# Side-chain replacements in a nanobody against ThiS

The target was the sulfur carrier protein ThiS from Actinomycetota.

Target sequence: MEVRINGDWRTFPDGTTVAGLLEALGTAPRGIAVALDGEVVRRGDWAEVVVPAGARLEILTAVQGG

Starting nanobody, numbered sequentially along the chain: QVQLQESGGGLVQAGGSLRLSCAASGSTFNINEMGWYRQAPGKQRELVAVIALGLTRYADSVKGRFTISRDNAKNTVYLQMDSLRPEDTAVYYCNAYDDGPPEKEYWGQGTQVTVSS

A model of the two together, with the target as the first chain:
């Protein structure tokens, strides 16, 4: 299935969860938020939420002040 | 090592408004996701709203009536509740996620909201 991640199209196996997608991208799970079609996916749900074909995923990174 | 303190609950007439606050204290540097849940007597706890790095999500039952926001300088999350209905009566719990390692989820003690008809 194809999903748009931060504006770029990527292909993953059908049934890929948010957690599986982050692992495949090599994205550290800390300091980020994930939204699926404009709505946040809670960290506790990442392993359970399946990303549908054609979805838009946004991965935002916290900017840490020093 | 994170403490959450809710405030702002109380008794209100149907159609009224309340604003809940939840201040996070302690080791809050890695708290990037906060939210509100509620539990009515005899029901399971349900998500009301969540905010993470400016992104939000609301339960369908509260969309258009409730607004979540966060003041990062104060480590405080707010829930503005407008057009309250008797079915909004519940204990409201603040939730925060420390993204670790290890990841830890924190809960407040809850604040009672009672909406009279």
């Amino acid at each position: 299935m194809e999903v748009r991640i931060n504006g770029d199209w990527r292909t993953f196996p059908d049934g890929t969860t948010v957690a599986g997608l982050l692992e495949a991208l090599g994205t550290a799970p800390r300091g980020i938020a994930v939204a699926l079609d404009g709505e946040v996916v809670r960290r506790g749900d990442w392993a359970e939420v399946v990303v549908p074909a054609g979805a838009r995923l946004e991965i935002l990174t916290a900017v840490q002040g020093g | 090592q994170v403490q959450l303190q809710e405030s702002g609950g109380g008794l209100v007439q149907a159609g009224g408004s309340l604003r809940l606050s939840c201040a996070a204290s302690g080791s809050t540097f890695n708290i990037n996701e906060m939210g509100w849940y509620r539990q009515a007597p005899g029901k399971q706890r349900e998500l009301v709203a969540v905010i993470a790095l400016g992104l939000t999500r609301y339960a369908d039952s509260v969309k258009g009536r409730f607004t979540i926001s966060r003041d990062n300088a104060k480590n405080t999350v707010y829930l503005q509740m407008d057009s309250l209905r008797p079915e909004d009566t519940a204990v409201y719990y603040c939730n925060a996620y420390d993204d670790g390692p290890p990841e830890k989820e924190y809960w407040g003690q809850g604040t009672q909201v009672t909406v009279s008809s």

All structures and binding outcomes below were computed, and none was measured experimentally.

## Round 1

The binder received Arg57Lys in CDR2 and Asp99Glu in CDR3. Arg57 had touched target Glu39 and Val40, while Asp99 had touched target Arg30, hydrogen-bonded to the Gly31 backbone and salt-bridged Arg43.

In this binder, the replacements were predicted to boost binding, and the variant became the baseline. Lys57 touched only target Glu39. Glu99 kept the aspartate's contacts, and binder Gly100 gained a backbone hydrogen bond to target Arg30. Glutamate's extra reach may have let the loop settle, although neither replacement was isolated.

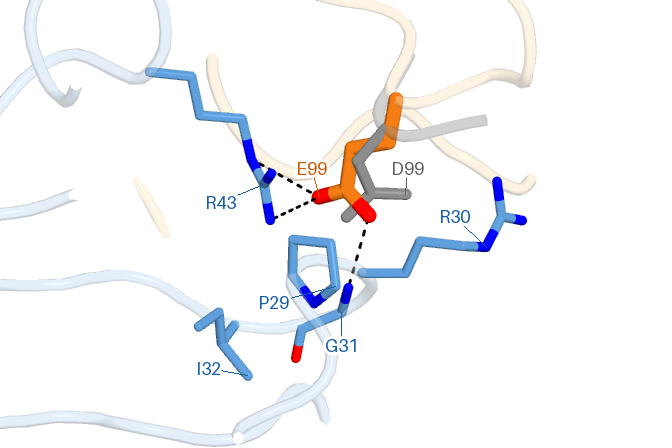
Asp99Glu near target Arg30, Gly31 and Arg43, with the old side chain gray, the new one orange and target residues blue. The close-ups each come from a single predicted structure, whose polar contacts are dashed; the text goes by what most predictions agree on, which may be fewer bonds.

## Round 2

Asn32Leu altered a CDR1 residue that grazed target Gly31 and Ala62, and Tyr97Leu a CDR3 residue resting on target Arg43.

The modelled complex was likely no different in tightness from the baseline, which was retained. Leu32 packed more fully against its two partners and Leu97 kept the Arg43 contact, so leucine appeared tolerated at both sites.

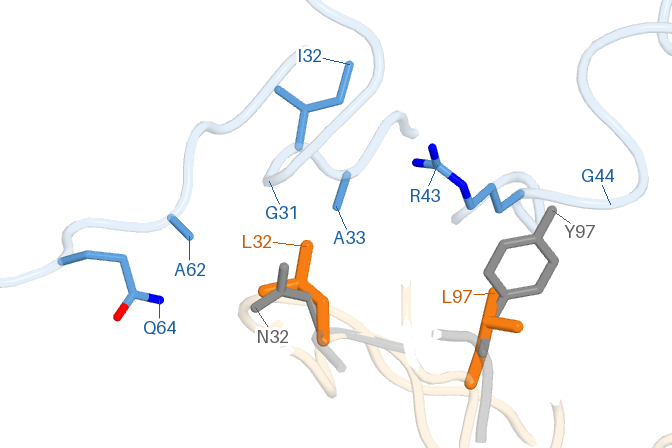
Asn32Leu and Tyr97Leu near target Gly31, Arg43 and Ala62.

## Round 3

This round combined Ala52Val, Leu55Phe, Glu99Asp and Glu103Asp. In CDR2, Ala52 had grazed target Ala33 and Val40, and Leu55 had covered Ala33, Ala35, Val40 and Leu60 on the target's strands and adjoining loop. Glu99 had bridged to target Arg43, while Glu103 lacked a steady partner.

The variant was expected to bind less tightly than the baseline and was dropped. Val52 packed more closely, Phe55 also reached target Glu58, and both aspartates paired with target Arg43. These contacts did not explain the loss.

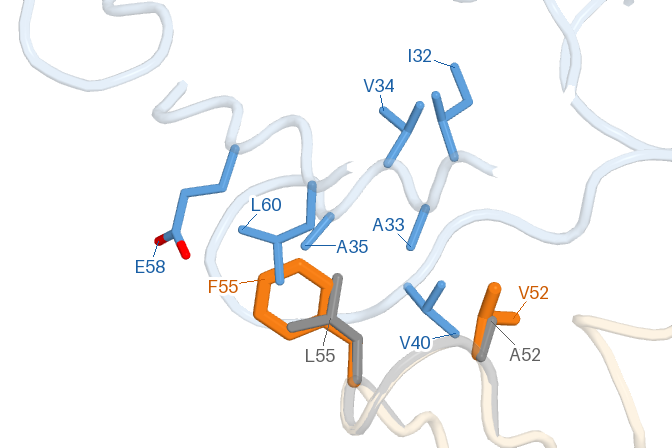
Leu55Phe and Ala52Val near target Ala33, Ala35, Val40 and Leu60.

## Round 4

The replacements were Leu55Arg, Lys57Arg, Tyr97Asp and Glu99Asp. Leu55 had covered the target's nonpolar patch, Lys57 had touched target Glu39, and Tyr97 and Glu99 had met target Arg43.

The predicted effect on binding was a reduction, so the baseline stood. Arg55 salt-bridged target Glu58 but left Ala33 and Val40. Arg57 hydrogen-bonded to the target Val40 backbone, Asp97 paired with target Arg42, and Asp99 kept its partners. The new polar contacts may not have repaid the lost hydrophobic packing.

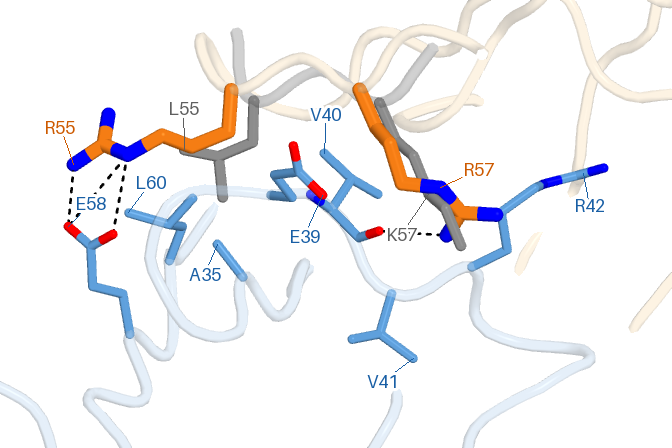
Leu55Arg and Lys57Arg near target Glu39, Val40, Glu58 and Leu60.

## Round 5

Glu99Asp shortened the acid engaging target Arg30, Gly31 and Arg43, and Glu105Pro replaced a CDR3 residue that brushed target Arg42.

The variant's interface was computed to bind worse, and it was set aside. Asp99 kept its contacts, but Pro105 had no steady partner and binder Gly100 lost its hydrogen bond to target Arg30. Either the shorter acid or the rigid, uncharged proline could have been responsible.

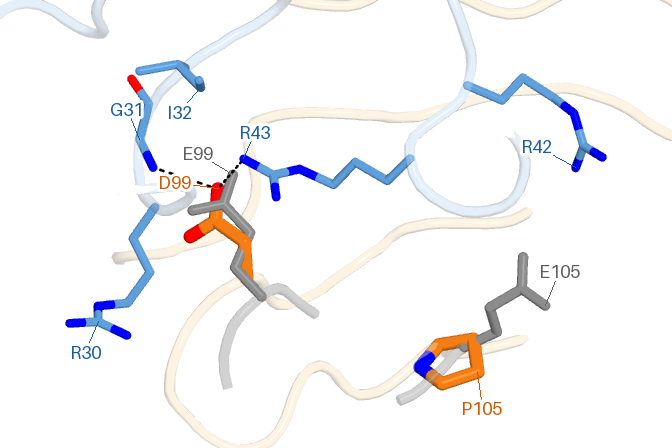
Glu99Asp and Glu105Pro near target Arg30, Arg42 and Arg43.

## Round 6

Asn32Leu and Tyr97Leu returned alongside Phe29Asp and Glu103Asp. Asn32 had grazed target Gly31 and Ala62, Tyr97 had rested on target Arg43, and Phe29 and Glu103 had made no steady contact.

The prediction put this variant ahead of the baseline, and all four replacements were carried forward. Leu32 packed on target Gly31, Ile32 and Ala62, Leu97 stayed on Arg43, and Asp103 salt-bridged target Arg30 and Arg43. Because the leucines alone had been neutral, the gain probably required one or both aspartates. Asp103 was the likelier contributor, since Asp29 had no steady partner.

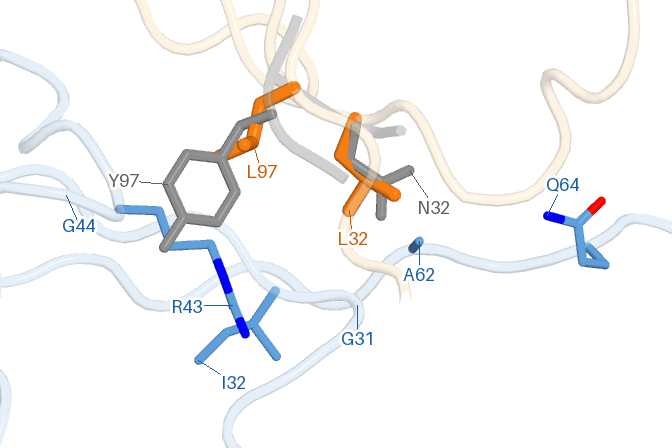
Asn32Leu and Tyr97Leu near target Gly31, Ile32, Arg43 and Ala62.

## Round 7

Leu32Tyr was paired with Leu53Asp. Leu32 had touched target Gly31, Ile32 and Ala62, and Leu53 in CDR2 had spanned target Ile32, Ala33, Leu60, Thr61 and Ala62.

In this binder, the pair was predicted to reduce binding sharply and was rejected. Tyr32 lost target Ile32, and Asp53 retained only Leu60. A short, charged side chain was probably a poor match for this largely nonpolar surface.

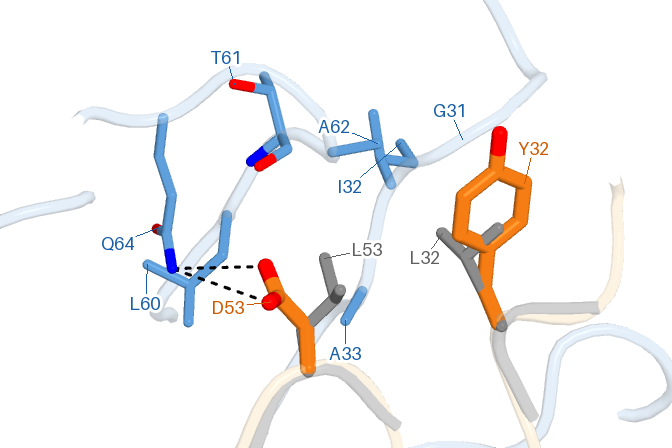
Leu53Asp and Leu32Tyr near target Ile32, Ala33, Leu60 and Ala62.

## Round 8

Lys57Arg changed the residue against target Glu39, and Asp103Glu lengthened the acid bridging target Arg30 and Arg43.

The modelled complex was likely looser than the baseline, which remained in place. Arg57 added a contact with target Val40, while Glu103 kept only the salt bridge to target Arg43. The shorter acid may have sat better among the arginines, though Arg57 could also have contributed.

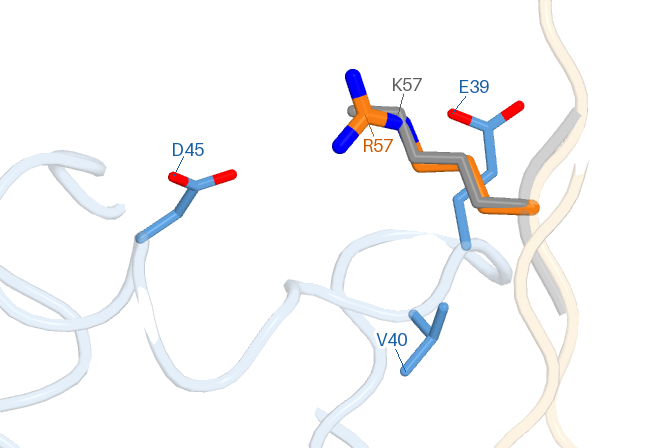
Lys57Arg near target Glu39, Val40 and Asp45.

## Round 9

Lys57Arg, Glu99Asp, Pro101Asn and Asp103Glu were combined. Lys57 had touched target Glu39, Pro101 had rested on target Arg30, and both acids had engaged target Arg30 and Arg43.

The variant was expected to bind far less tightly than the baseline and was discarded. Arg57 again reached target Val40 and Asp99 still paired with Arg43, but Asn101 and Glu103 had no steady partners. Losing proline's rigidity may have loosened CDR3.

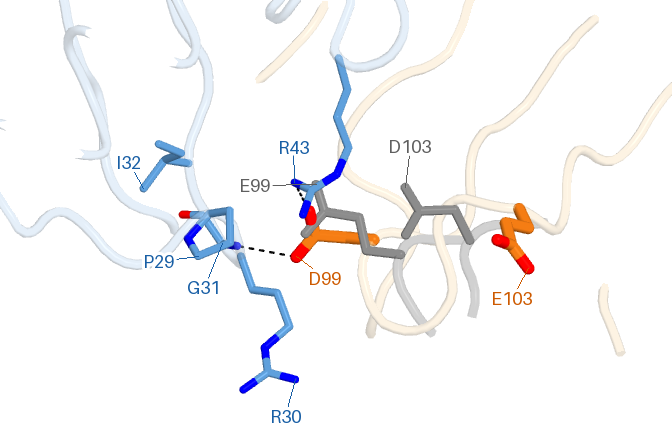
Glu99Asp and Asp103Glu near target Arg30, Gly31 and Arg43.

## Round 10

The binder received Leu55Val, Thr56Met, Tyr58Asp and Asp103Gly. Leu55 had covered the target's nonpolar patch, Thr56 had shared a backbone hydrogen bond with target Val40, Tyr58 had brushed target Glu39, and Asp103 had bridged target Arg30 and Arg43.

The predicted effect was a large reduction in binding, and the baseline was kept. The variant could not be placed reliably on the target, so its contacts were unknown. Altering CDR2 while removing a CDR3 charge may have weakened two anchors at once.

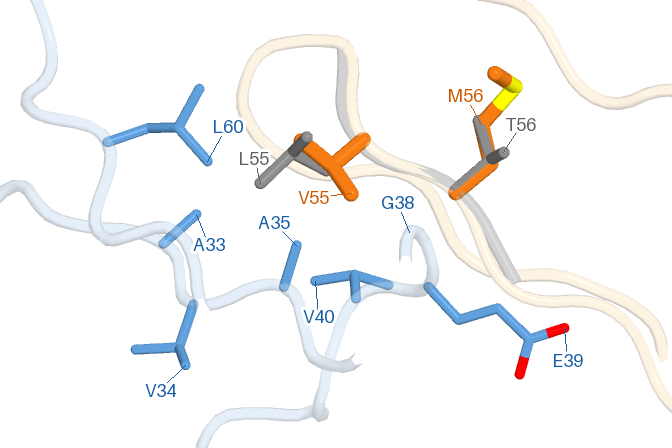
Leu55Val and Thr56Met near target Ala35, Val40 and Leu60.

## Round 11

Leu53Tyr enlarged the residue lying between target Ile32 and Ala62. Glu99Thr replaced the acid that bound the backbone of target Arg30 and Gly31 and paired with Arg43.

This interface was computed to bind much worse, and the variant was dropped. Tyr53 kept the leucine's packing and added hydrogen bonds to the target backbone at Gly31 and Ala62. Thr99 merely touched target Arg43. Its lost polar bonds were a plausible cause, although tyrosine's bulk could not be excluded.

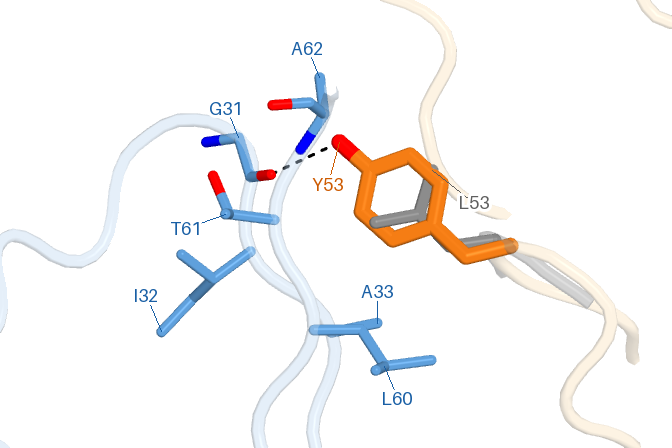
Leu53Tyr near target Gly31, Ile32, Leu60 and Ala62.

## Round 12

Leu32Phe and Ala52Val enlarged two nonpolar residues. Leu32 had packed on target Gly31, Ile32 and Ala62, while Ala52 had only grazed target Ala33 and Val40.

The prediction placed the variant ahead of the baseline, and both replacements were adopted. Phe32 lay against target Gly31 and Ala62, and Val52 packed on Ala33 and Val40. The target's small residues plausibly left room that the larger side chains filled.

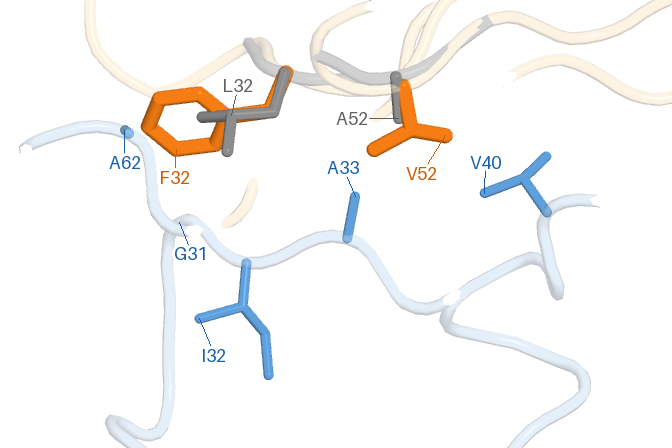
Leu32Phe and Ala52Val near target Gly31, Ala33, Val40 and Ala62.

## Round 13

Phe32Val shrank the residue covering target Gly31 and Ala62, and Glu99Ile replaced the acid bonded to target Gly31 and Arg43.

In this binder, the replacements were predicted to reduce binding greatly, and neither was kept. Val32 only skimmed target Ile32. Ile99 touched target Arg30 and Arg43 and made a backbone hydrogen bond to Arg30, but could not form a salt bridge. Both the lost packing and the lost charge probably mattered.

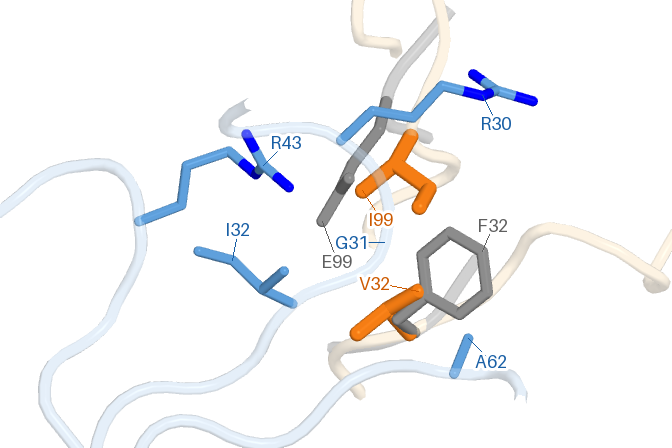
Glu99Ile and Phe32Val near target Arg30, Gly31, Arg43 and Ala62.

## Round 14

This round introduced Lys57Arg, Glu99Asp, Pro101Glu and Asp103Glu. Lys57 had touched target Glu39, Pro101 had rested on target Arg30, and both acids had paired with target Arg43.

The modelled complex was likely far looser than the baseline and was not pursued. The Arg43 salt bridges persisted, and Glu101 added one to target Arg30. Arg57 paired with target Asp45 but approached the like-charged Arg42. That repulsion or the loss of proline may have outweighed the new ion pairs.

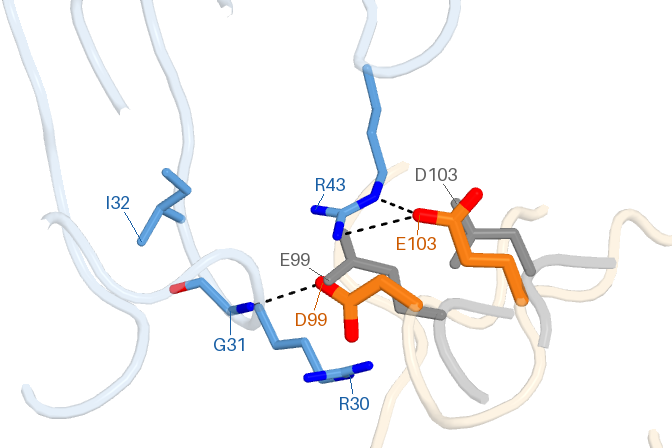
Glu99Asp and Asp103Glu near target Arg30, Gly31 and Arg43.

## Round 15

Leu55Phe was tried with Glu99Asp. Leu55 had covered target Ala33, Ala35, Val40 and Leu60, and Glu99 had bonded to target Gly31 and Arg43.

The variant was expected to bind much less tightly than the baseline, which was retained. Phe55 also reached target Val34 and Glu58, but binder Leu53 lost target Ile32, and Asp99 lacked the Arg43 salt bridge. The ring may have displaced its neighbour, or the shorter acid may have held less securely.

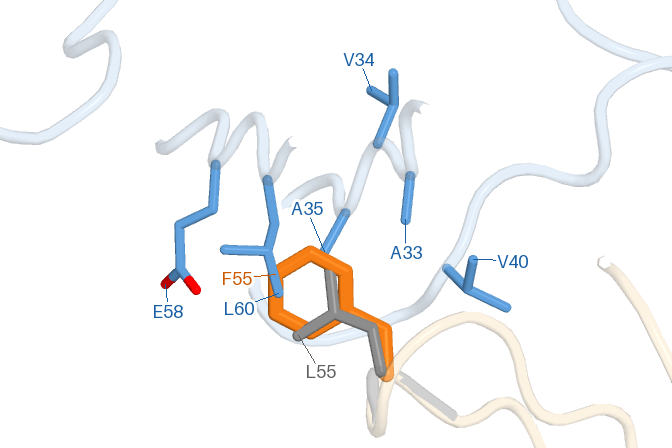
Leu55Phe near target Ala33, Ala35, Val40 and Leu60.

## Round 16

Glu33Trp and Leu53Trp were introduced together. Glu33 in CDR1 had salt-bridged target Arg42 and hydrogen-bonded to the Arg43 backbone, while Leu53 had packed between target Ile32 and Ala62.

The predicted effect on binding was a large reduction, and the pair was rejected. No dependable binding arrangement emerged. The bulky rings may have crowded the interface, and Trp33 lacked the charge that had complemented target Arg42.

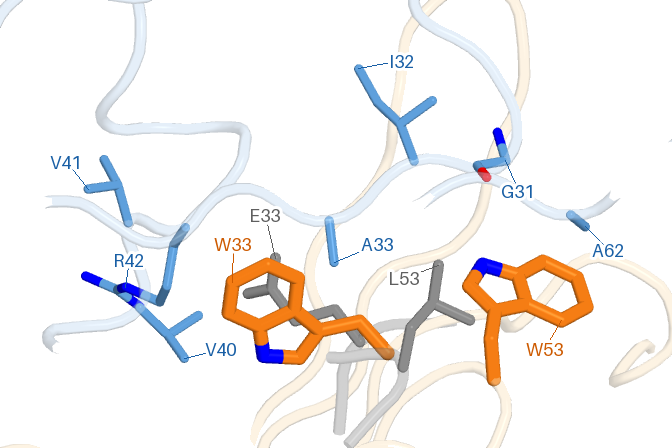
Leu53Trp and Glu33Trp near target Ile32, Ala33, Arg42 and Ala62.

## Round 17

Leu55Ala and Leu97Gly trimmed the residues that had covered the target's nonpolar patch and its Arg43, respectively.

The interface was computed to bind worse, so the baseline stood. Ala55 reached only target Val40, and Gly97 had no steady contact. Reduced hydrophobic packing was the likely cause.

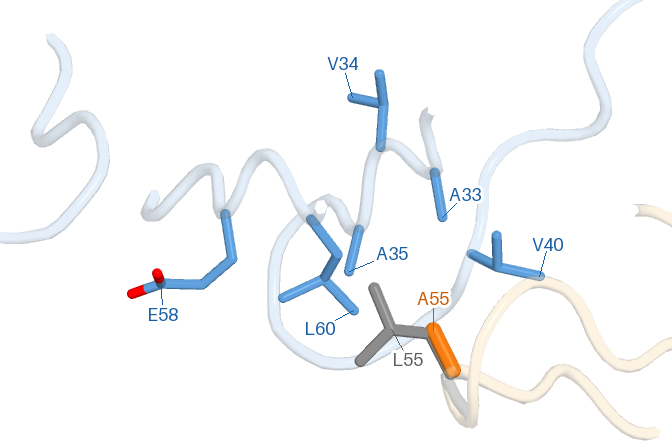
Leu55Ala near target Ala33, Ala35, Val40 and Leu60.

## Round 18

Val52Ala shortened the residue packed on target Ala33 and Val40, and Thr56Val altered the one whose backbone bonded to target Val40.

The variant was predicted to come out about level with the baseline, which was kept. Ala52 only grazed its partners, while Val56 preserved the hydrogen bond, which needed no side-chain hydroxyl. Unless the two changes offset each other, Phe32 had probably supplied more of the round 12 gain than Val52.

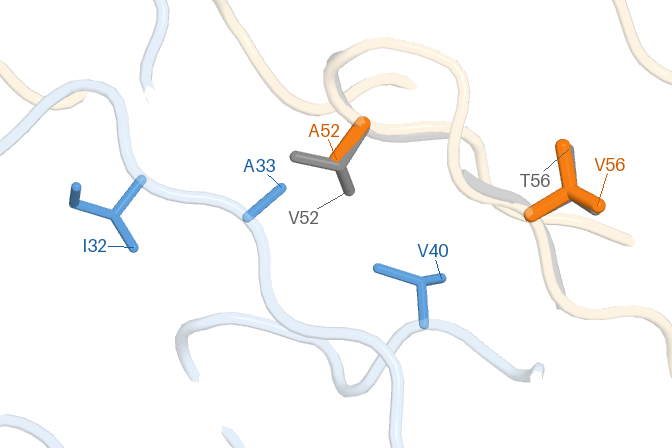
Thr56Val and Val52Ala near target Ile32, Ala33 and Val40.

## Final design and target preferences

The best design came from round 12 and was predicted to bind far better than the start, with a confidently modelled interface. It carried Phe29Asp, Asn32Phe, Ala52Val, Arg57Lys, Tyr97Leu, Asp99Glu and Glu103Asp.

Final sequence: QVQLQESGGGLVQAGGSLRLSCAASGSTDNIFEMGWYRQAPGKQRELVAVIVLGLTKYADSVKGRFTISRDNAKNTVYLQMDSLRPEDTAVYYCNALDEGPPDKEYWGQGTQVTVSS

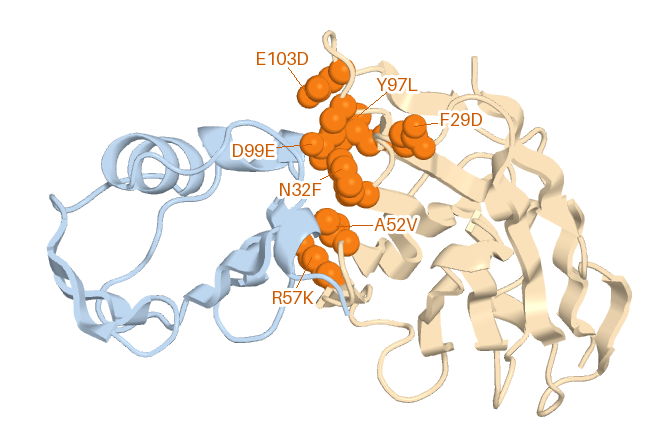
The final complex, with the target pale blue, the binder pale orange and the side chains that differ from the start as orange spheres.

The predictions favored medium-sized hydrophobic side chains against the target's strands: binder Leu53 on target Ile32, Ala33 and Leu60 to Ala62, and binder Leu55 on target Ala33, Ala35, Val40 and Leu60. Binder Phe32 suited target Gly31 and Ala62. Position 52 tolerated alanine or valine, and position 56 contributed through its backbone.

Around the target's arginines, the predictions favored acids of particular lengths, with binder Glu33 and Glu105 facing Arg42, and Glu99 and Asp103 facing Arg43. Binder Leu97 and Pro101 added packing on target Arg43 and Arg30, and binder Lys57 and Lys63 met target Glu39.

Because replacements were always made in groups, their individual effects remained inferences. The predictions disfavored variants with charged or aromatic residues at binder positions 53 and 55, smaller residues at 55, arginine at 57, a shorter or uncharged residue at 99, or no proline at 101. Added contacts or salt bridges alone did not ensure better predicted binding.